# Editing a minibinder against a GGDEF domain-containing protein

The target was a GGDEF domain-containing protein from Oscillatoriales.

Target sequence: MAESGEPLSLILCDIDYFKIYNDTYGYQGGDDCLRKVAEAICQVVKSPSDLVARYGGEEFVIILPRTDATEAMNIAEKVRLNVQQMALPFKSQKFIGLPNSIVTISLGVACTIPSANSSAEILFSEADKALYQSKREGRNCTTLSSVFNFRF

Starting binder: MARRRRRRLRAQLSQLVEAADQAMENNPDGSEATQDLIYGIVGPLIEEMLDEAEEYFDDDDEESEEDKAEILREARRFRRLRRRWRRRRR

Here is the predicted structure of the unmutated complex.
């Protein structure tokens, strides 16, 4: 019997240092930044089957049906680079430790093959853990959860 | 003071529900398991946005009544979408 083992990928992303950005540019500046980041995401993620949505204050969720981990990582990296290349100014001489003078994002990717045993909570948690790891590794990067390909 | 944040949350909620509906409509070969997983991801996100929006209902502001009504309409729309795909199960 033929089985449809199509993958589904989830990408979570977050705007790096967005609280500082709001402190520097005000809430209207933050809203403009969110709009421009959303536009950059939608320039990469165009398929009618894909879901792109803003969640919370500075987070975005991307759901990619029929997209394996390799393809999802390529898409996430294109999104990251597209945001970086907008070169949105982010300067605060009062906040030591800002690594860049531009807005960047960090991303976490998880993938599964949906089945009756699949858990949305687990998939989301795996993407969220990957996003957290991107932040710990210095931000402005993408991390893939290892769960999909792990055999041990 | 919280009026701008309530309008932003309303718009975000409407966009999320619409995007979920379109993703389900445009996934014609999607398995029931794929659809269940998508709704499992989106549902908690919508619930969290509704909880955040309810924190602003306490302002007792007349203009917030319109935002509250719209938020409730989107919550009902999402529940109808969820019931619709659940009915495809036996």
């Amino acid at each position: 019997m033929a089985e449809s083992g199509e993958p589904l990928s989830l990408i979570l992303c977050d705007i790096d240092y967005f609280k500082i950005y709001n402190d520097t540019y005000g809430y209207q500046g933050g809203d403009d930044c969110l709009r421009k980041v959303a536009e950059a995401i939608c320039q990469v993620v165009k398929s009618p089957s894909d879901l792109v949505a803003r969640y919370g204050g500075e987070e975005f969720v991307i759901i990619l049906p029929r997209t394996d981990a390799t393809e999802a990582m390529n898409i996430a990296e294109k999104v990251r680079l597209n945001v970086q290349q907008m070169a949105l100014p982010f300067k605060s001489q009062k906040f030591i430790g800002l690594p860049n003078s531009i807005v960047t994002i960090s991303l976490g990717v998880a993938c599964t093959i949906p089945s009756a045993n699949s858990s949305a909570e687990i998939l989301f948690s795996e993407a969220d853990k990957a996003l957290y790891q991107s932040k710990r590794e210095g931000r402005n990067c993408t991390t893939l959860s290892s769960v999909f390909n792990f055999r041990f | 003071m919280a009026r701008r944040r309530r309008r932003r949350l309303r718009a975000q909620l409407s966009q999320l529900v619409e995007a979920a509906d379109q993703a389900m409509e445009n996934n014609p070969d999607g398995s029931e398991a794929t659809q269940d997983l998508i709704y499992g991801i989106v549902g908690p996100l919508i619930e969290e946005m509704l909880d955040e929006a309810e924190e602003y209902f306490d302002d007792d502001d007349e203009e917030s009544e319109e935002d509250k009504a719209e938020i409730l309409r989107e919550a009902r729309r999402f529940r109808r979408l969820r019931r619709r795909w659940r009915r495809r199960r036996r």

All structures and outcomes here were computed predictions, with no experiment to confirm them.

## A33L and E48D

In the binder's second helix, Ala33 rested on target Pro114 and Ser115, and Glu48 hydrogen-bonded to target Tyr55. By the model's reckoning, the A33L/E48D variant was a weaker binder than the start. Leu33 reached target Leu8 and Ser118 through Ala120, Asp48 lost Tyr55, and the binder shifted, shedding several first-helix contacts. Either edit could have been responsible, and neither was kept.

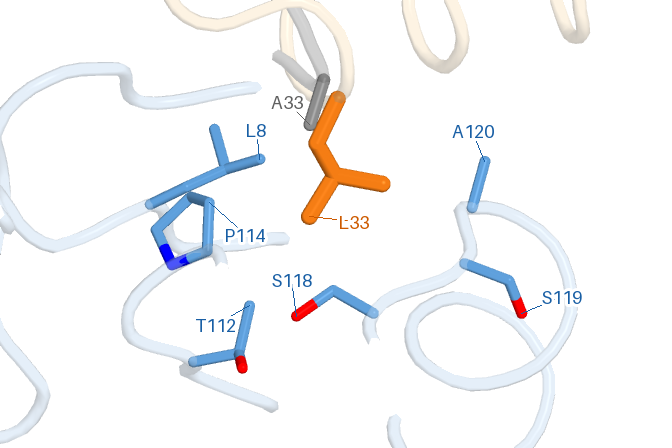
A33L near target Leu8, Pro114 and Ala120, with the old binder laid onto the new pose, the old side chain gray, the new orange and target residues blue. Throughout, dashed lines are the polar contacts of just the one model drawn; the description keeps to bonds found in a majority of the models.

## R8Q and G30H

Binder Arg8, in the first helix, grazed target Asp31 and Arg54, while Gly30, in the connecting loop, brushed target Glu6 and Arg66. Introducing R8Q and G30H gave tighter predicted binding. Gln8 hydrogen-bonded to Asp31, and His30 lay against target Pro65. Removing a positive charge near Arg54 may also have helped, though the edits were not separated. This became the working design.

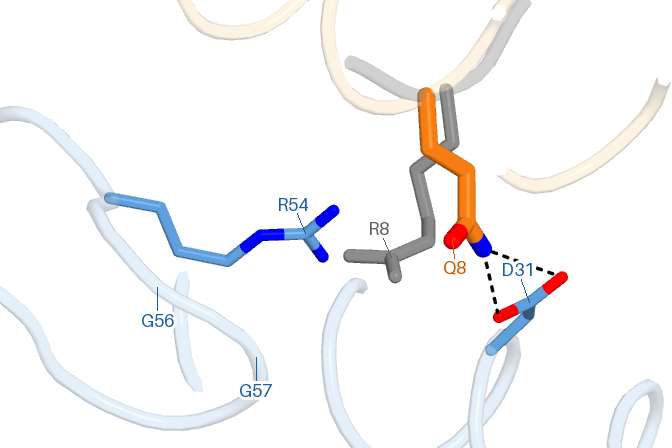
R8Q beside target Asp31, Arg54, Gly56 and Gly57.

## P44I

Binder Pro44, in the second helix, had no lasting contact with the target. The complex bearing P44I was predicted to be tighter than that of the working design. Ile44 settled against target Ala120, Glu121 and Phe124. It probably covered exposed hydrophobic surface, and removing a proline may have steadied the helix. The edit was kept.

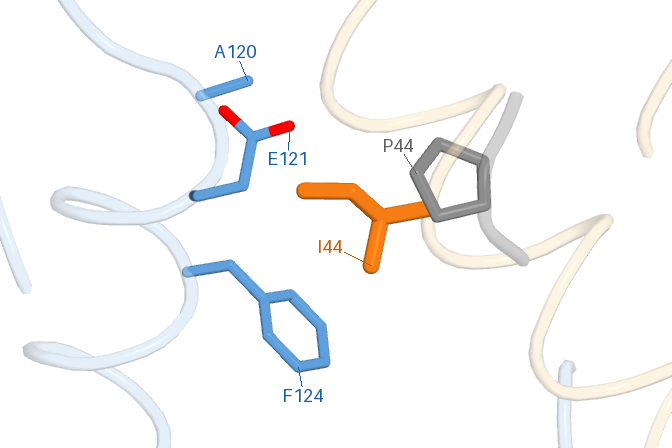
P44I with target Ala120, Glu121 and Phe124.

## Q8A and L16M

Along the binder's first helix, Gln8 bonded to target Asp31 and Leu16 touched target Ala53. The model rated the Q8A/L16M variant about as good a binder as the working design. Ala8 lost the hydrogen bond, while Met16 added target Tyr55. Either the changes offset each other or neither mattered much. Both were dropped.

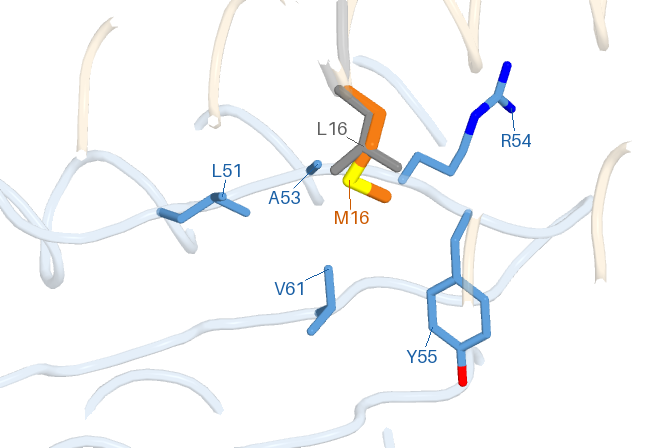
L16M among target Leu51, Ala53, Tyr55 and Val61.

## A23L, H30L and I41L

Binder Ala23, late in the first helix, skimmed target Pro48 through Leu51. The binder's His30 by now had no steady partner, and its second-helix Ile41 touched target Leu10, Ile63 and Ala120. With A23L, H30L and I41L, predicted binding tightened.

Leu23 packed against target Asp50, Leu51, Ile63 and Pro65 and made a backbone hydrogen bond with Pro48. Leu30 lay across target Glu6, Pro65 and Arg66, and Leu41 exchanged target Leu10 for Leu123. Fuller nonpolar packing was the likely reason, though no single leucine could be credited. All three were carried forward.

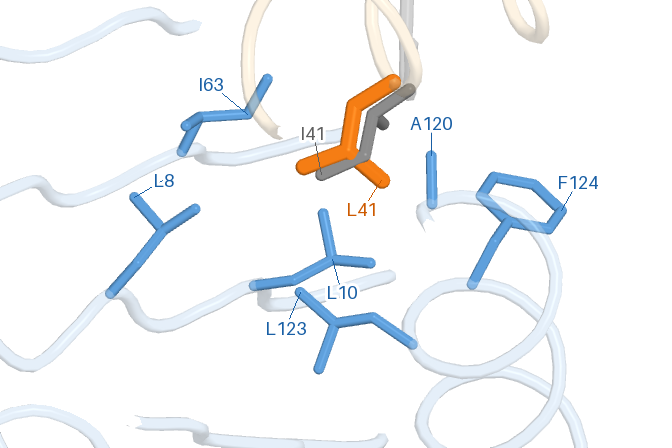
I41L amid target Leu8, Leu10, Ile63, Ala120 and Leu123.

## Q12A, N26S and E48K

In the binder's first helix, Gln12 hydrogen-bonded to target Arg54 through both its side chain and backbone, and Asn26 met target Pro48 and Ser49. Binder Glu48 grazed target Phe124. The modelled complex with Q12A, N26S and E48K was about as tight as before. Ala12 gave up the bonds, Ser26 bonded to the Pro48 backbone, and Lys48 lay on target Tyr55 and Phe124. Gains may have balanced losses, and none of the edits was retained.

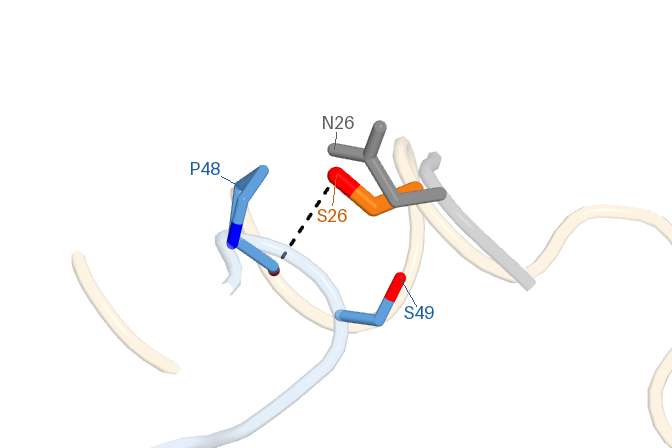
N26S beside target Pro48 and Ser49.

## Q12A and E48K

This variant again replaced binder Gln12, bonded to target Arg54, and Glu48, near target Phe124, but left binder Asn26 alone. By the model's estimate, it matched the working design. The same trade of hydrogen bonds for aromatic contacts appeared, suggesting that N26S had contributed little. The pair was set aside.

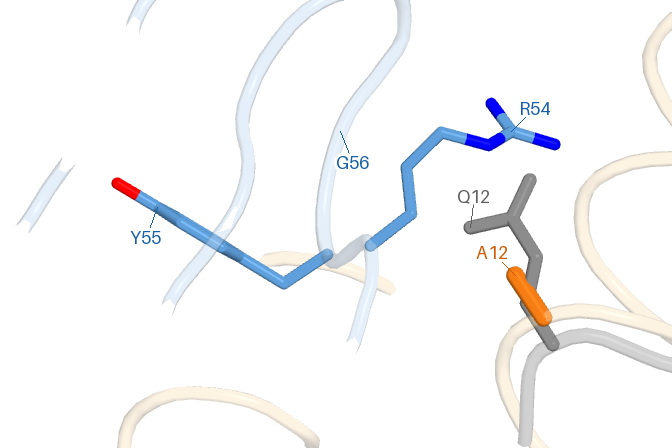
Q12A with target Arg54, Tyr55 and Gly56.

## Q12M and L30R

Binder Gln12 held target Arg54, and Leu30 covered target Glu6, Pro65 and Arg66. Introducing Q12M and L30R loosened predicted binding. Met12 lay along target Arg54 through Gly56 without hydrogen bonds, and Arg30 kept only the like-charged Arg66, which lost its bond to the backbone of binder Asp29. Repulsion was a plausible cause, and both edits were discarded.

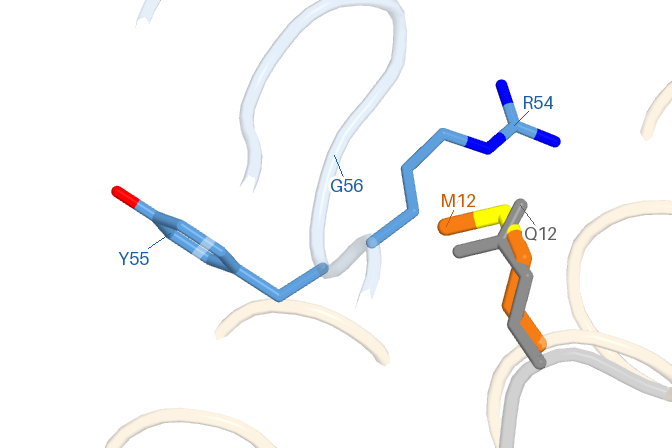
Q12M alongside target Arg54, Tyr55 and Gly56.

## N26S, L30Q and I44L

Binder Asn26 sat at target Pro48 and Ser49, Leu30 around target Pro65, and Ile44 on target Ala120, Glu121 and Phe124. The complex bearing N26S, L30Q and I44L was expected to be about as stable as the working design's. Gln30 made only glancing contact, Leu44 lost Phe124, and binder Ser31 and Thr34 released target Glu6. Ser26 bonded to the Pro48 backbone, but the contacts did not really explain why the losses cost so little. Nothing was carried forward.

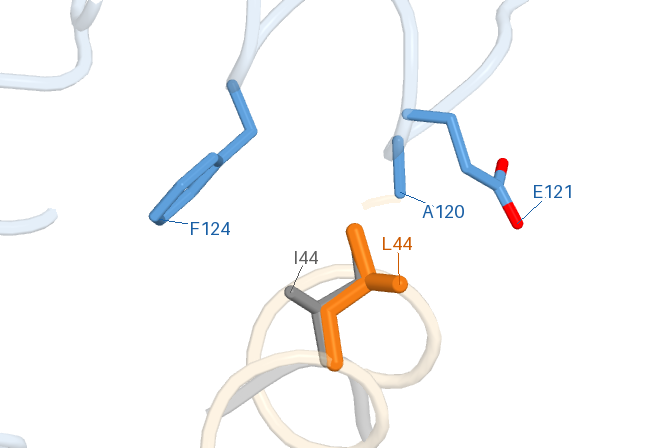
I44L with target Ala120, Glu121 and Phe124.

## Q22T

Binder Gln22, in the first helix, only brushed target Pro48. The model judged the Q22T variant roughly equal to the working design. Thr22 sat more snugly on Pro48, probably too small a gain to matter, and glutamine stayed.

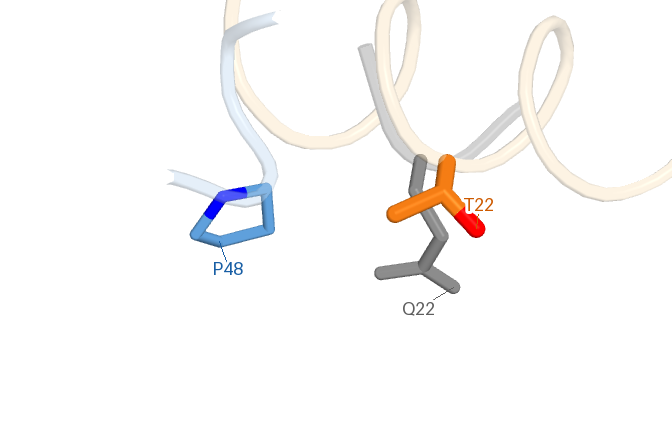
Q22T next to target Pro48.

## M49I

Binder Met49, in the second helix, leaned on target Tyr55. With M49I, predicted binding held steady. Ile49 kept that contact, and binder Glu48 also reached the ring. One aliphatic side chain apparently served as well as the other, and the working design was unchanged.

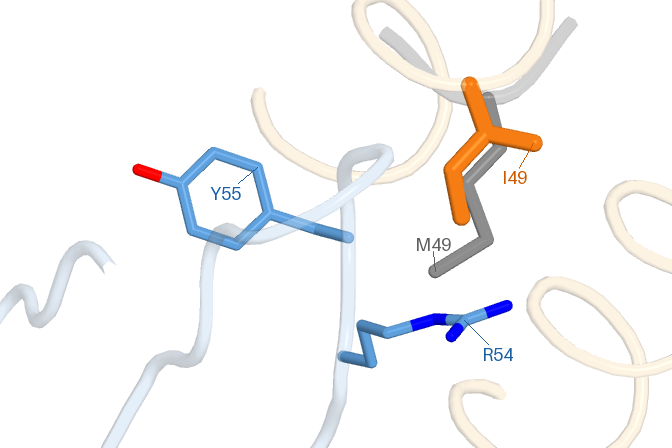
M49I near target Arg54 and Tyr55.

## L30R

Here binder Leu30, spanning target Glu6, Pro65 and Arg66, was changed alone. The complex bearing L30R was predicted to be looser than the working design's. Arg30 scarcely reached those residues, and binder Leu16 and Leu23 lost target Ala53 and Ile63, respectively. Since glutamine had been tolerated here despite poor packing, positive charge near Arg66 seemed the likelier problem. Leucine stayed.

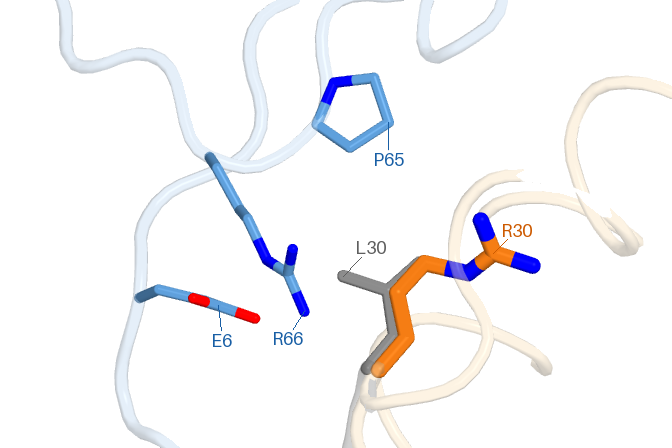
L30R with target Glu6, Pro65 and Arg66.

## L23H, L45Y and M49F

Binder Leu23 nestled among target Leu51, Ile63 and Pro65. In the binder's second helix, Leu45 touched target Tyr55 and Val61, and Met49 shared Tyr55. By the model's reckoning, the L23H/L45Y/M49F variant was a far weaker binder.

His23 lost Ile63 and Pro65, Tyr45 added target Phe124, Phe49 made little contact, and binder Gln12 lost its bonds to target Arg54. A polar ring on a hydrophobic patch, crowding around Tyr55, or both could have been responsible. All three edits were rejected.

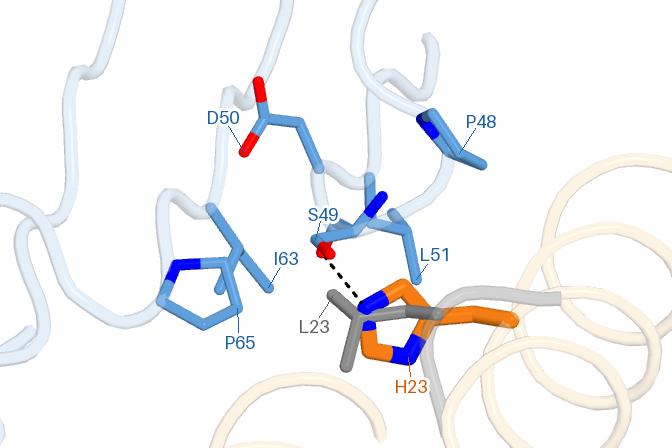
L23H among target Ser49, Leu51, Ile63 and Pro65.

## E48K and M49I

Binder Glu48 hardly reached target Phe124, and Met49 rested on target Tyr55. Introducing E48K and M49I together gave tighter predicted binding. Lys48 contacted both rings, probably through its methylene chain and perhaps helped by cation–π attraction, while Ile49 stayed on Tyr55. M49I alone had been neutral, and E48K had previously come with Q12A. Either the two edits cooperated or losing binder Gln12 had masked a benefit from lysine. Both joined the working design.

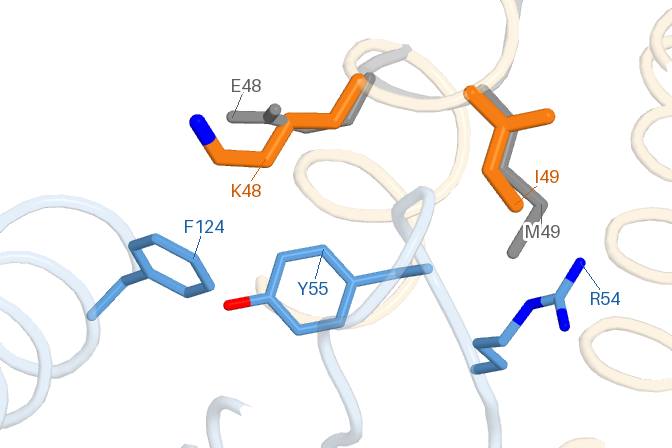
M49I and E48K with target Arg54, Tyr55 and Phe124.

## R4Y

Binder Arg4, early in the first helix, lay against target Tyr27. The modelled complex with R4Y was essentially no tighter or looser. Tyr4 hydrogen-bonded to target Asp31 instead, apparently an even exchange, and the edit was not kept.

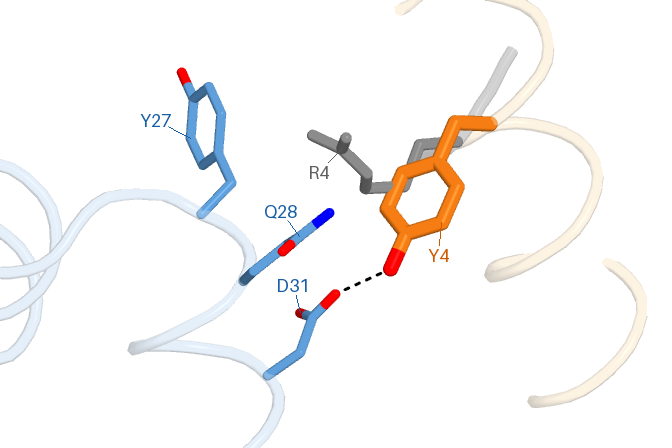
R4Y near target Tyr27, Gln28 and Asp31.

## M1S, Q12A and A20L

The binder's terminal Met1 touched target Tyr27, its Gln12 bonded to target Arg54, and its first-helix Ala20 grazed target Leu51. The model found the M1S/Q12A/A20L variant about as good a binder as the working design. Ser1 and Ala12 largely let go of their partners, and Leu20 gained no firm contact. With no visible compensation, the Arg54 bonds appeared dispensable in this setting. The edits were dropped.

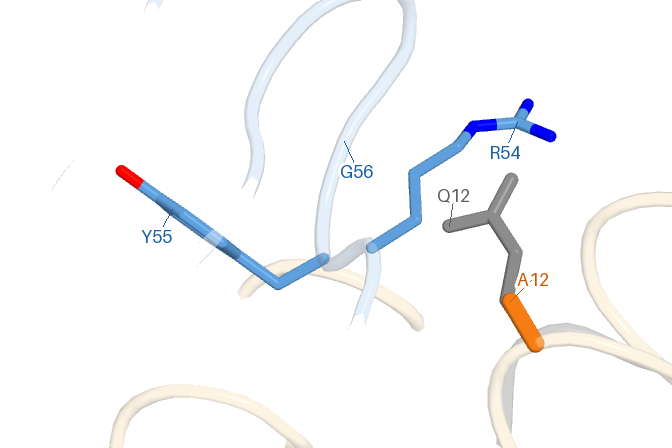
Q12A beside target Arg54, Tyr55 and Gly56.

## The resulting design and what the target wants

The best design carried R8Q, A23L, G30L (by way of histidine), I41L, P44I, E48K and M49I. It was predicted to bind far better than the start, with a confidently modelled interface.

Final sequence: MARRRRRQLRAQLSQLVEAADQLMENNPDLSEATQDLIYGLVGILIEKILDEAEEYFDDDDEESEEDKAEILREARRFRRLRRRWRRRRR

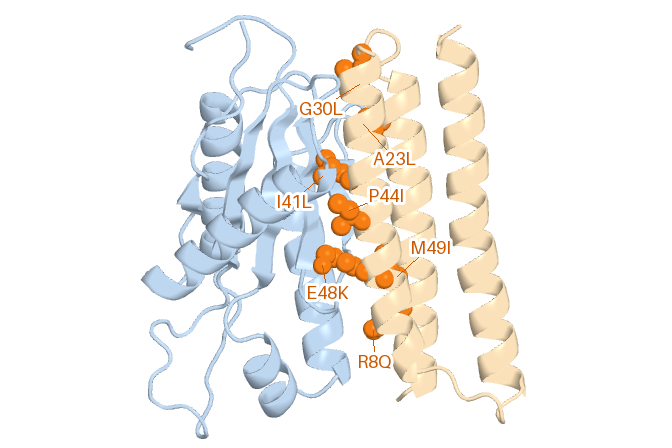
The final complex, with the target pale blue, the binder pale orange and side chains that differ from the start as orange spheres.

The predictions favored a broad aliphatic face across both binder helices. On the second, Leu37, Ile38, Leu41 and Ile44 covered target Leu8, Ile63, Ala120, Leu123 and Phe124, while Leu45, Lys48 and Ile49 gathered around target Tyr55. On the first, Leu16, Ala19 and Leu23 covered target Leu51. Isoleucine in place of proline at binder position 44 was the only gain traced to a single edit.

Around that face, the favored binder had leucine at position 30, over target Pro65, and neutral glutamines at 8 and 12, bonded to target Asp31 and Arg54. Each glutamine could become alanine alongside other edits with little predicted cost, and binder positions 1, 4, 22 and 26 also tolerated the replacements tried.

The predictions disfavored arginine at binder position 30, beside target Arg66. They also disfavored two combinations whose members were never separated: a larger residue at binder position 33 with a shorter acid at 48 and, most strongly, histidine at 23 with bulky aromatics at 45 and 49.